Substitutions in a minibinder against an ArsR family transcriptional regulator

The target is a bacterial ArsR family transcriptional regulator: MEYGDQLEDILKTLNNLFSEDDFDILSSFFKAFAHPLRLKILLILYLAKDKKICVSNLVDLLGVSQPNVSQHLFILRSAGLVECERDKNFVCYTLRSHFAERIIELLLRERKCNIETDKGD

Starting binder: MTIEEVYEQMLETLEELSEQIEEIKDPKIKRRAELWYKQLKRPAEAYEDFVKDVEHNGSNWSEEEIEKNKGDNQAAFAELANKLIRIIEEDN

Predicted structure:
Amino acid sequence: MEYGDQLEDILKTLNNLFSEDDFDILSSFFKAFAHPLRLKILLILYLAKDKKICVSNLVDLLGVSQPNVSQHLFILRSAGLVECERDKNFVCYTLRSHFAERIIELLLRERKCNIETDKGD
Amino acid sequence: MTIEEVYEQMLETLEELSEQIEEIKDPKIKRRAELWYKQLKRPAEAYEDFVKDVEHNGSNWSEEEIEKNKGDNQAAFAELANKLIRIIEEDN
């Protein structure tokens, strides 16, 4: 009885926070995140801040082919992580997802903290 | 089909589904359909970006790479379109 009441409260909380559609969308979001090259793209876009990062910039920075970069950008855009803006003949990208920005900020904060701790000045 | 013709089909599909969503009677089903319609628009917009990249930077693309990306991107759109269609059909 008491254990069943605790499980019911957990389920009630879960259902108040998330629909089934929310889980499908979250799954697609994390699938788009989960690739080494896409993680690098997201980090580059975050670190660029207000600067435009176009497909050619990513090709140069990452050392991979334009079709390869373009396919990864398609995946990121389809999942809502980035958005695209035309600048004449260039296709440029920025981070769109506030949630992705938070994940990236957490990642960078942890890495910067480790670097600062190791320096010992 | 050319990459441009695929994009035109995506736009036609979006228009047809938008009209079907307007006809949904159950407000819960309508809200779900509107959510997934927004999700479906994203790969269509990303596909437009792909088309324009090939147009402007075609020398960086082989025909095989174009065909592979066309197929993969078309399949990604179709998967979400089918999800939305199934949601709309729940209004019966």
């Amino acid at each position: 009885m008491e254990y069943g009441d605790q499980l019911e409260d957990i389920l009630k909380t879960l259902n108040n926070l998330f629909s089934e559609d929310d889980f499908d969308i979250l799954s697609s979001f994390f699938k788009a995140f989960a690739h080494p090259l896409r993680l690098k793209i997201l980090l580059i876009l975050y670190l660029a801040k207000d600067k435009k990062i176009c497909v050619s910039n990513l090709v140069d920075l990452l050392g991979v082919s334009q079709p390869n970069v373009s396919q990864h950008l398609f995946i990121l855009r389809s999942a809502g992580l980035v958005e695209c803006e035309r600048d004449k003949n260039f296709v440029c990208y920025t981070l769109r997802s506030h949630f992705a920005e938070r994940i990236i900020e957490l990642l960078l904060r942890e890495r910067k903290c480790n670097i600062e701790t190791d320096k010992g000045d | 089909m050319t990459i441009e013709e695929v994009y035109e089909q995506m736009l036609e599909t979006l228009e047809e589904l938008s009209e079907q969503i307007e006809e949904i009677k159950d407000p819960k089903i309508k809200r779900r359909a509107e959510l997934w319609y927004k999700q479906l628009k994203r790969p269509a917009e990303a596909y437009e970006d792909f088309v324009k990249d090939v147009e402007h930077n075609g020398s960086n693309w082989s025909e095989e790479e174009i065909e592979k990306n066309k197929g993969d991107n078309q399949a990604a759109f179709a998967e979400l379109a089918n999800k939305l269609i199934r949601i709309i059909e729940e209004d019966n």

All structures and binding outcomes here are computed predictions, not laboratory measurements.

Trial 1. Is the A46I variant predicted to be a poorer binder than the starting design? Prediction: Yes, a poorer binder. A46, in the binder's second helix, rests against target F74 and R77. With isoleucine there, the binder cannot be placed reliably on the target, perhaps because a larger, branched side chain does not fit where the helices meet. The starting sequence remains the working design.

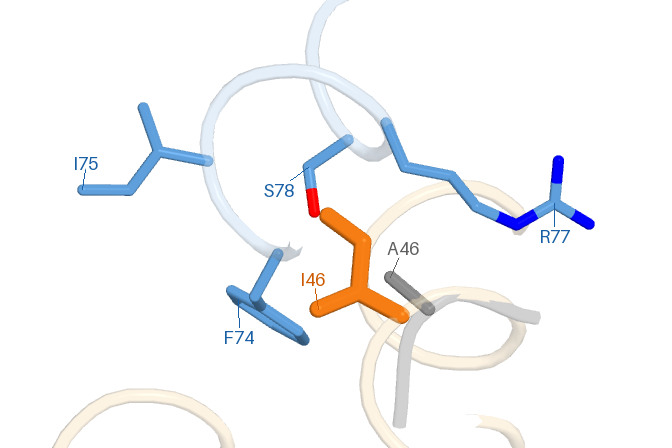
A46I laid onto the earlier design's pose, with the old side chain gray, the new one orange, and target F74, I75, R77 and S78 blue. Each close-up shows one of several predicted models, with close polar atoms joined by dashes; only those that persist from model to model count as bonds in the text.

Trial 2. What is the expected binding outcome of A46V/N57S/E65D? Prediction: Impaired binding. Valine adds a branch beside target F74 and R77, while the other substitutions shorten binder N57 and E65, which touch target Q66 and P67 respectively. No dependable complex emerges. Crowding or lost reach could be responsible, and the set is dropped.

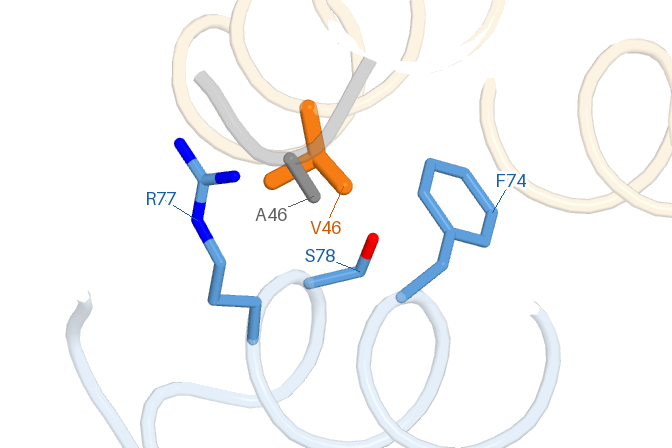
A46V beside target F74, R77 and S78.

Trial 3. Would L35V/E65M/K83R likely compromise the binder's hold on the target? Prediction: Yes, it would likely weaken. Binder L35, in the second helix, lies against target D21 and I25. In the third helix, E65 meets target P67 and K83 forms a salt bridge with target D24. Arginine keeps the positive charge, but the variant's placement is uncertain and no single substitution can be blamed. None is kept.

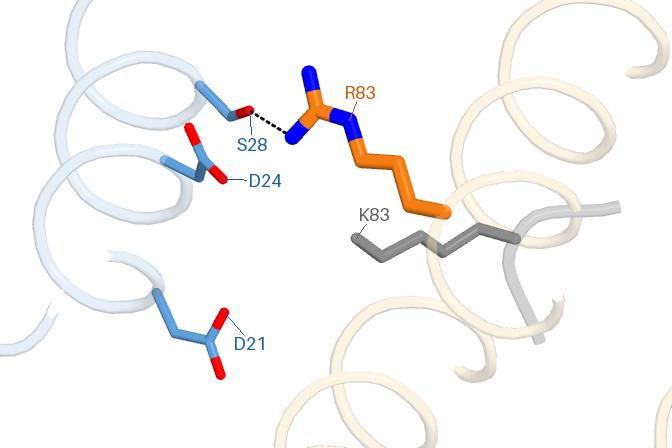
K83R with target D21, D24 and S28.

Trial 4. Is Y47F/N60E/W61Y expected to bind more poorly than the working design? Prediction: Yes, more poorly. Binder Y47 only grazes target F74, N60 hydrogen-bonds to target Q66, and the loop residue W61 covers target P67 and S70. A longer, charged glutamate might disturb the hydrogen bond, but there is no trustworthy bound structure to show this. The working design stands.

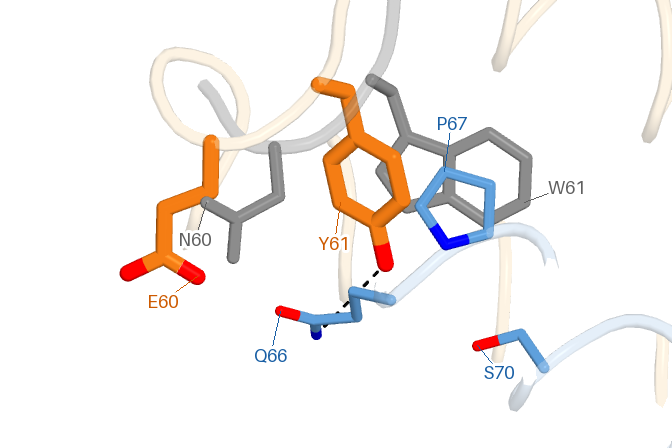
W61Y and N60E near target Q66, P67 and S70.

Trial 5. How is binding predicted to respond to H56D/W61Y/N69I? Prediction: Binding is impaired. Binder H56 contacts target N89, W61 contacts target P67 and S70, and N69 just reaches target P67 and Q71. The variant has no well-defined bound position. Adding a negative charge at 56 or removing the amide at 69 may suit this largely polar patch badly, though neither is tested alone. The set is discarded.

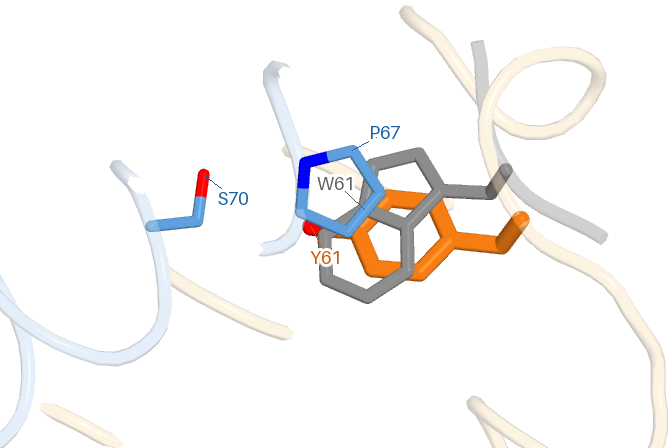
W61Y beside target P67 and S70.

Trial 6. Would A46V/N57T/N60L likely loosen the binder's hold? Prediction: Yes, it probably would. Binder N57 and N60 both touch target Q66, and leucine cannot reproduce the side-chain hydrogen bonding of N60. Valine again adds bulk beside target F74 and R77. Either is a plausible cause, but the new contacts cannot be modelled with confidence, and nothing is carried forward.

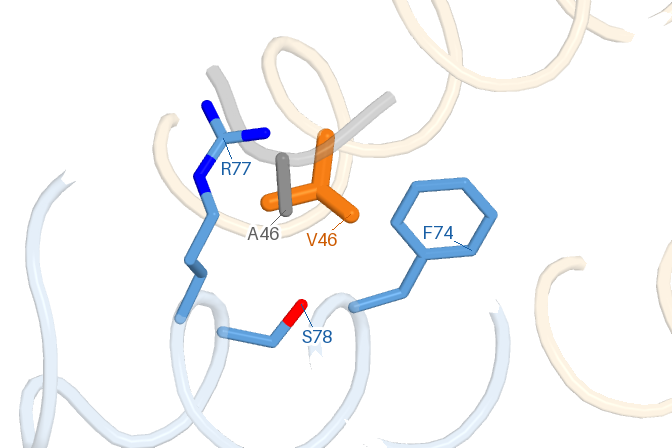
A46V with target F74, R77 and S78.

Trial 7. Is E45D/W61Y/N69Q predicted to be a poorer binder than the working design? Prediction: No, a far better binder. In the binder's third helix, the longer Q69 lies against target S70 and Q71 and hydrogen-bonds to both, where asparagine hardly reached the surface. Binder Y61 sits against target Q66 and P67 and adds a hydrogen bond to target S70. Binder P43 and A76 also gain contact with target F74. There are losses too: D45 gives up the salt bridge E45 made with target R77, and binder D53 loses its hydrogen bond to target S70. The new polar network plausibly outweighs these, but no substitution can take sole credit, and W61Y also appears in two poorer variants. All three enter the working design.

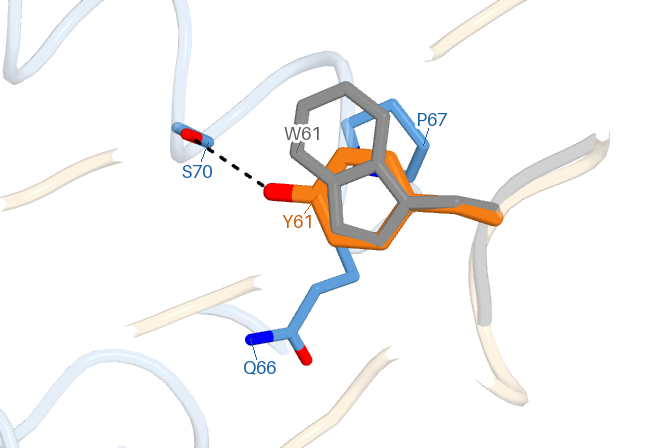
W61Y with target Q66, P67 and S70.

Trial 8. What binding outcome is expected for R42A? Prediction: Greatly impaired binding. R42, in the binder's second helix, lies along target S78 and G80 and hydrogen-bonds to the backbone of target A79. Alanine has neither the reach nor the side-chain donors for this, and no reliable complex is found. The arginine probably anchors the binder at the end of this target helix, and it is retained.

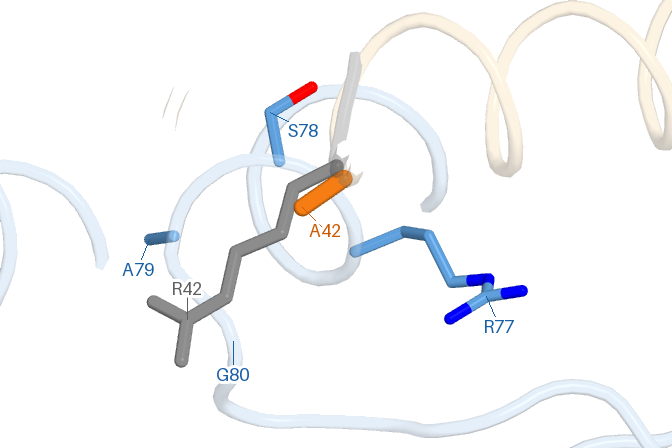
R42A laid onto the earlier design's pose, with target R77, S78, A79 and G80.

Trial 9. Would N73L likely compromise the hold on the target? Prediction: Yes, and severely. N73, in the binder's third helix, hydrogen-bonds to target Q71 while touching target F74. Leucine might suit the aromatic ring, but it cannot supply the hydrogen bond, and the variant has no clear docking position. This suggests that the amide matters more than added hydrophobicity. N73 stays.

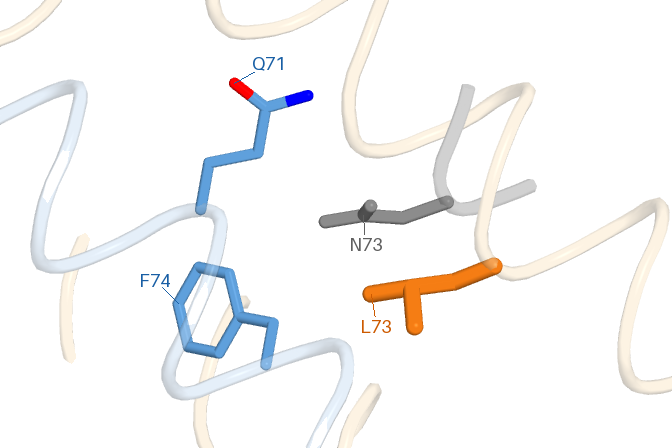
N73L beside target Q71 and F74.

Trial 10. Is A46S expected to make a poorer binder than the working design? Prediction: Yes, a far poorer one, with no dependable placement on the target. Serine is only a little larger than alanine, but its hydroxyl may be costly to bury against target F74 and R77. Together with A46I, this points to a site that wants something both small and nonpolar. Alanine is kept.

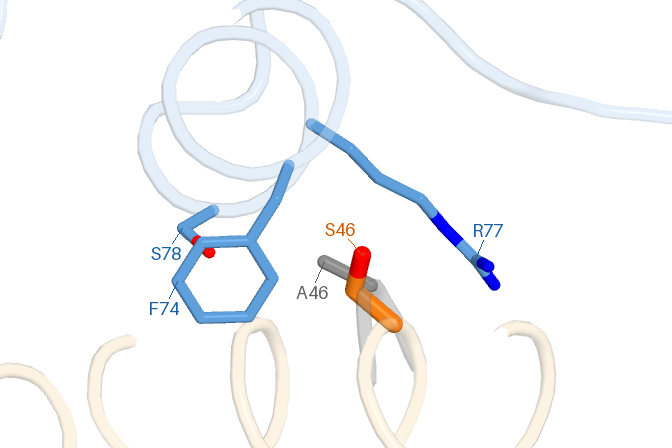
A46S beside target F74, R77 and S78.

Trial 11. What is the predicted binding outcome of K52F? Prediction: Improved binding. K52, late in the binder's second helix, only brushes target V91, whereas phenylalanine settles against target R86, N89 and V91. The ring probably fills this surface better, and it removes a positive charge near the target's arginine. Nearby, binder D53 gains contact with target V91, and binder Y61 with target S70. Binder N57 trades its contact with target Q66 for a hydrogen bond to the backbone of target N89. K52F joins the working design.

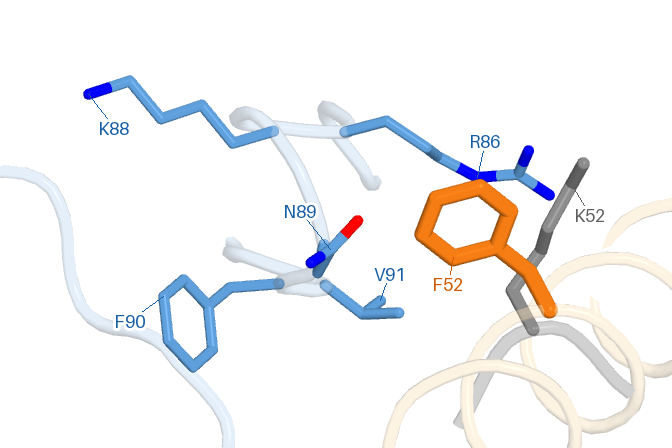
K52F with target R86, K88, N89, F90 and V91.

Trial 12. Would E48Q likely weaken the binder's hold? Prediction: Unlikely; the hold probably stays about the same. E48, in the binder's second helix, hydrogen-bonds to target R86 through its backbone. Glutamine preserves that bond and adds some contact with the same arginine. A backbone interaction need not depend on side-chain charge, which may explain the tolerance. The working design keeps E48.

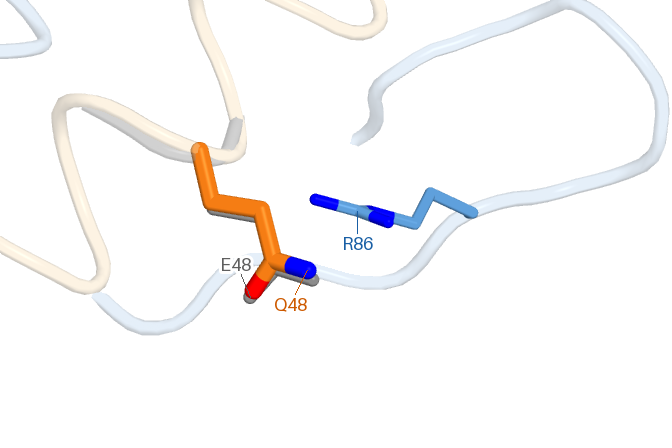
E48Q beside target R86.

Trial 13. Is W36R/Q39W/N73E predicted to bind more poorly than the working design? Prediction: Yes, far more poorly. W36, in the binder's second helix, covers target D21, D24 and I25 and hydrogen-bonds to D21. Arginine forms salt bridges with both aspartates but leaves I25. Binder W39 keeps the contact Q39 had with target I25 and adds target A79. Binder E73 still touches target F74 but lacks the hydrogen bond to target Q71, and binder Y61 no longer rests on target S70. The new interactions apparently fail to repay the losses, although the three effects cannot be separated. The set is rejected.

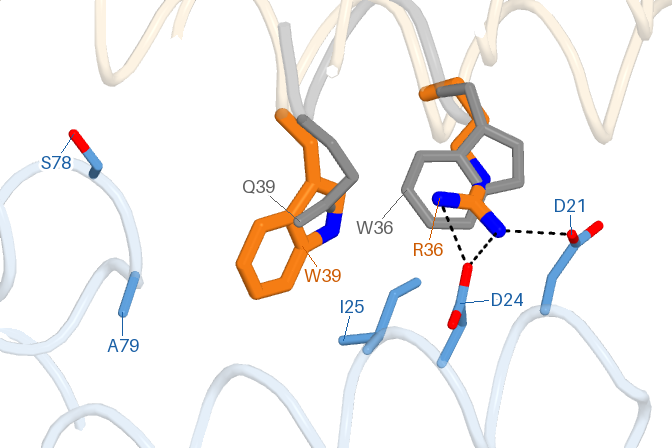
W36R and Q39W with target D21, D24, I25, S78 and A79.

Trial 14. How is binding expected to change with R32D? Prediction: It is greatly impaired. R32, in the binder's second helix, forms a salt bridge with target D21. Aspartate still touches that residue, but now sets one negative charge beside another. Turning attraction into repulsion is the likely cause, and R32 is retained.

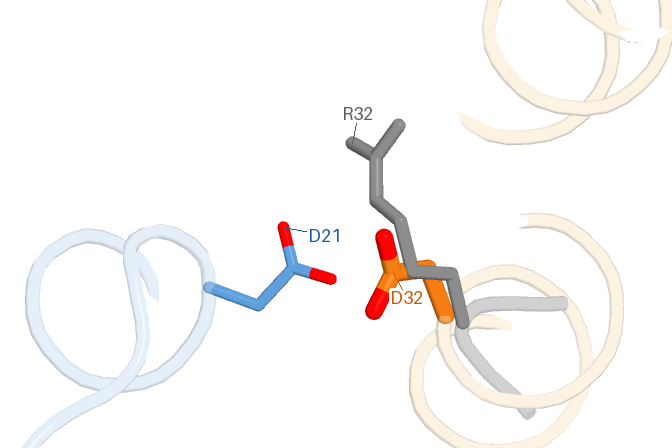
R32D beside target D21.

Trial 15. Would P43L/D45E/Q69I likely compromise the binder's hold? Prediction: Yes, probably by a large margin. Binder P43 fits against target F74 and S78, where leucine may be too bulky. Isoleucine cannot make the hydrogen bond from binder Q69 to target S70. D45E restores the glutamate that once paired with target R77, but the complex is too uncertain to show whether that bridge returns or which substitution does the harm. None is adopted.

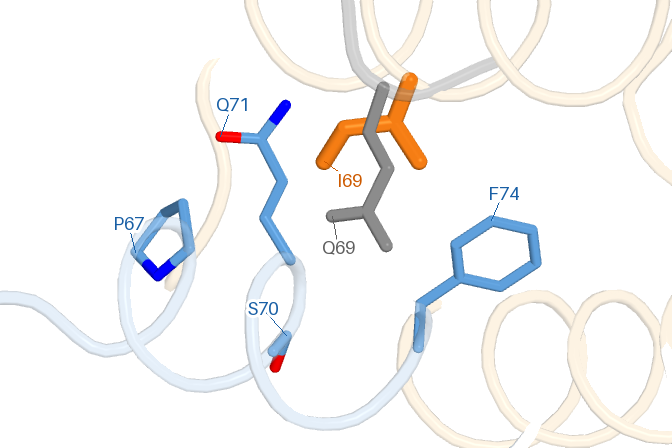
Q69I with target P67, S70, Q71 and F74.

Trial 16. Is H56R predicted to be a poorer binder than the working design? Prediction: No, a roughly equivalent binder. Near the end of the binder's second helix, arginine rests against target N89 as histidine does. Binder E48 gains contact and a salt bridge with target R86, while binder D53 loses contact with target V91. These shifts may offset each other, and H56 stays.

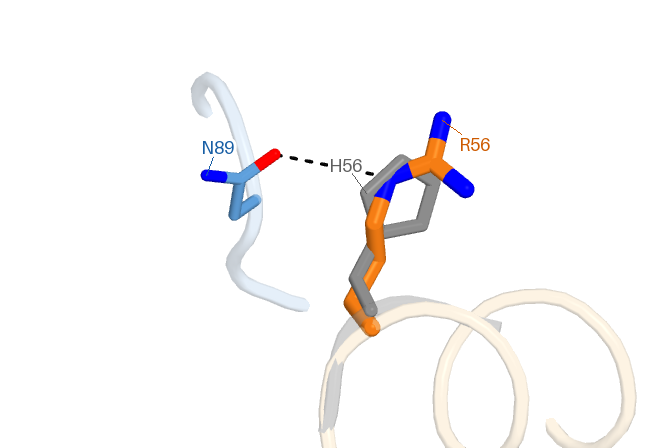
H56R beside target N89.

The best design overall carries E45D/K52F/W61Y/N69Q and is predicted to bind far better than the start, with a confidently modelled interface: MTIEEVYEQMLETLEELSEQIEEIKDPKIKRRAELWYKQLKRPADAYEDFVFDVEHNGSNYSEEEIEKQKGDNQAAFAELANKLIRIIEEDN

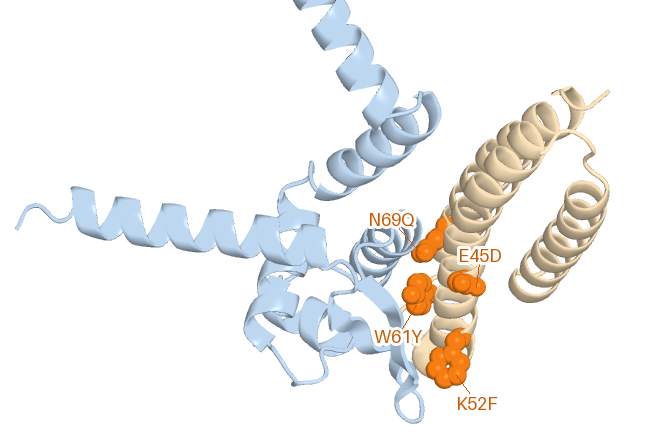
The final complex, with the target pale blue, the binder pale orange, and side chains that differ from the start shown as orange spheres.

The predictions favor a close fit around target F74, R77 and S78. Binder position 46 does best as a small, nonpolar alanine, with P43 and A76 also meeting the target's aromatic ring. Around this centre, single substitutions support arginine at binder position 42, reaching the backbone of target A79, and asparagine at 73, bonding to target Q71.

At the target's acidic patch, the predictions favor a positive side chain at binder position 32, opposite target D21. Binder L35, W36 and K83 also engage the region around target D21, D24 and I25, though they are changed only in combinations. At the other end, an aromatic ring at binder position 52 suits target R86, N89 and V91, and the untested binder D49 forms salt bridges with target R77 and R86. The target's polar stretch from Q66 to Q71 appears to favor hydrogen-bonding groups with enough reach, such as binder Y61 and Q69, whose benefit is seen only together and alongside D45.

Binder positions 48 and 56 tolerate glutamine and arginine respectively, without predicted gain. The predictions argue against bulk or polarity at binder position 46, truncation at 42, a hydrophobic replacement for the amide at 73, and a negative charge at 32.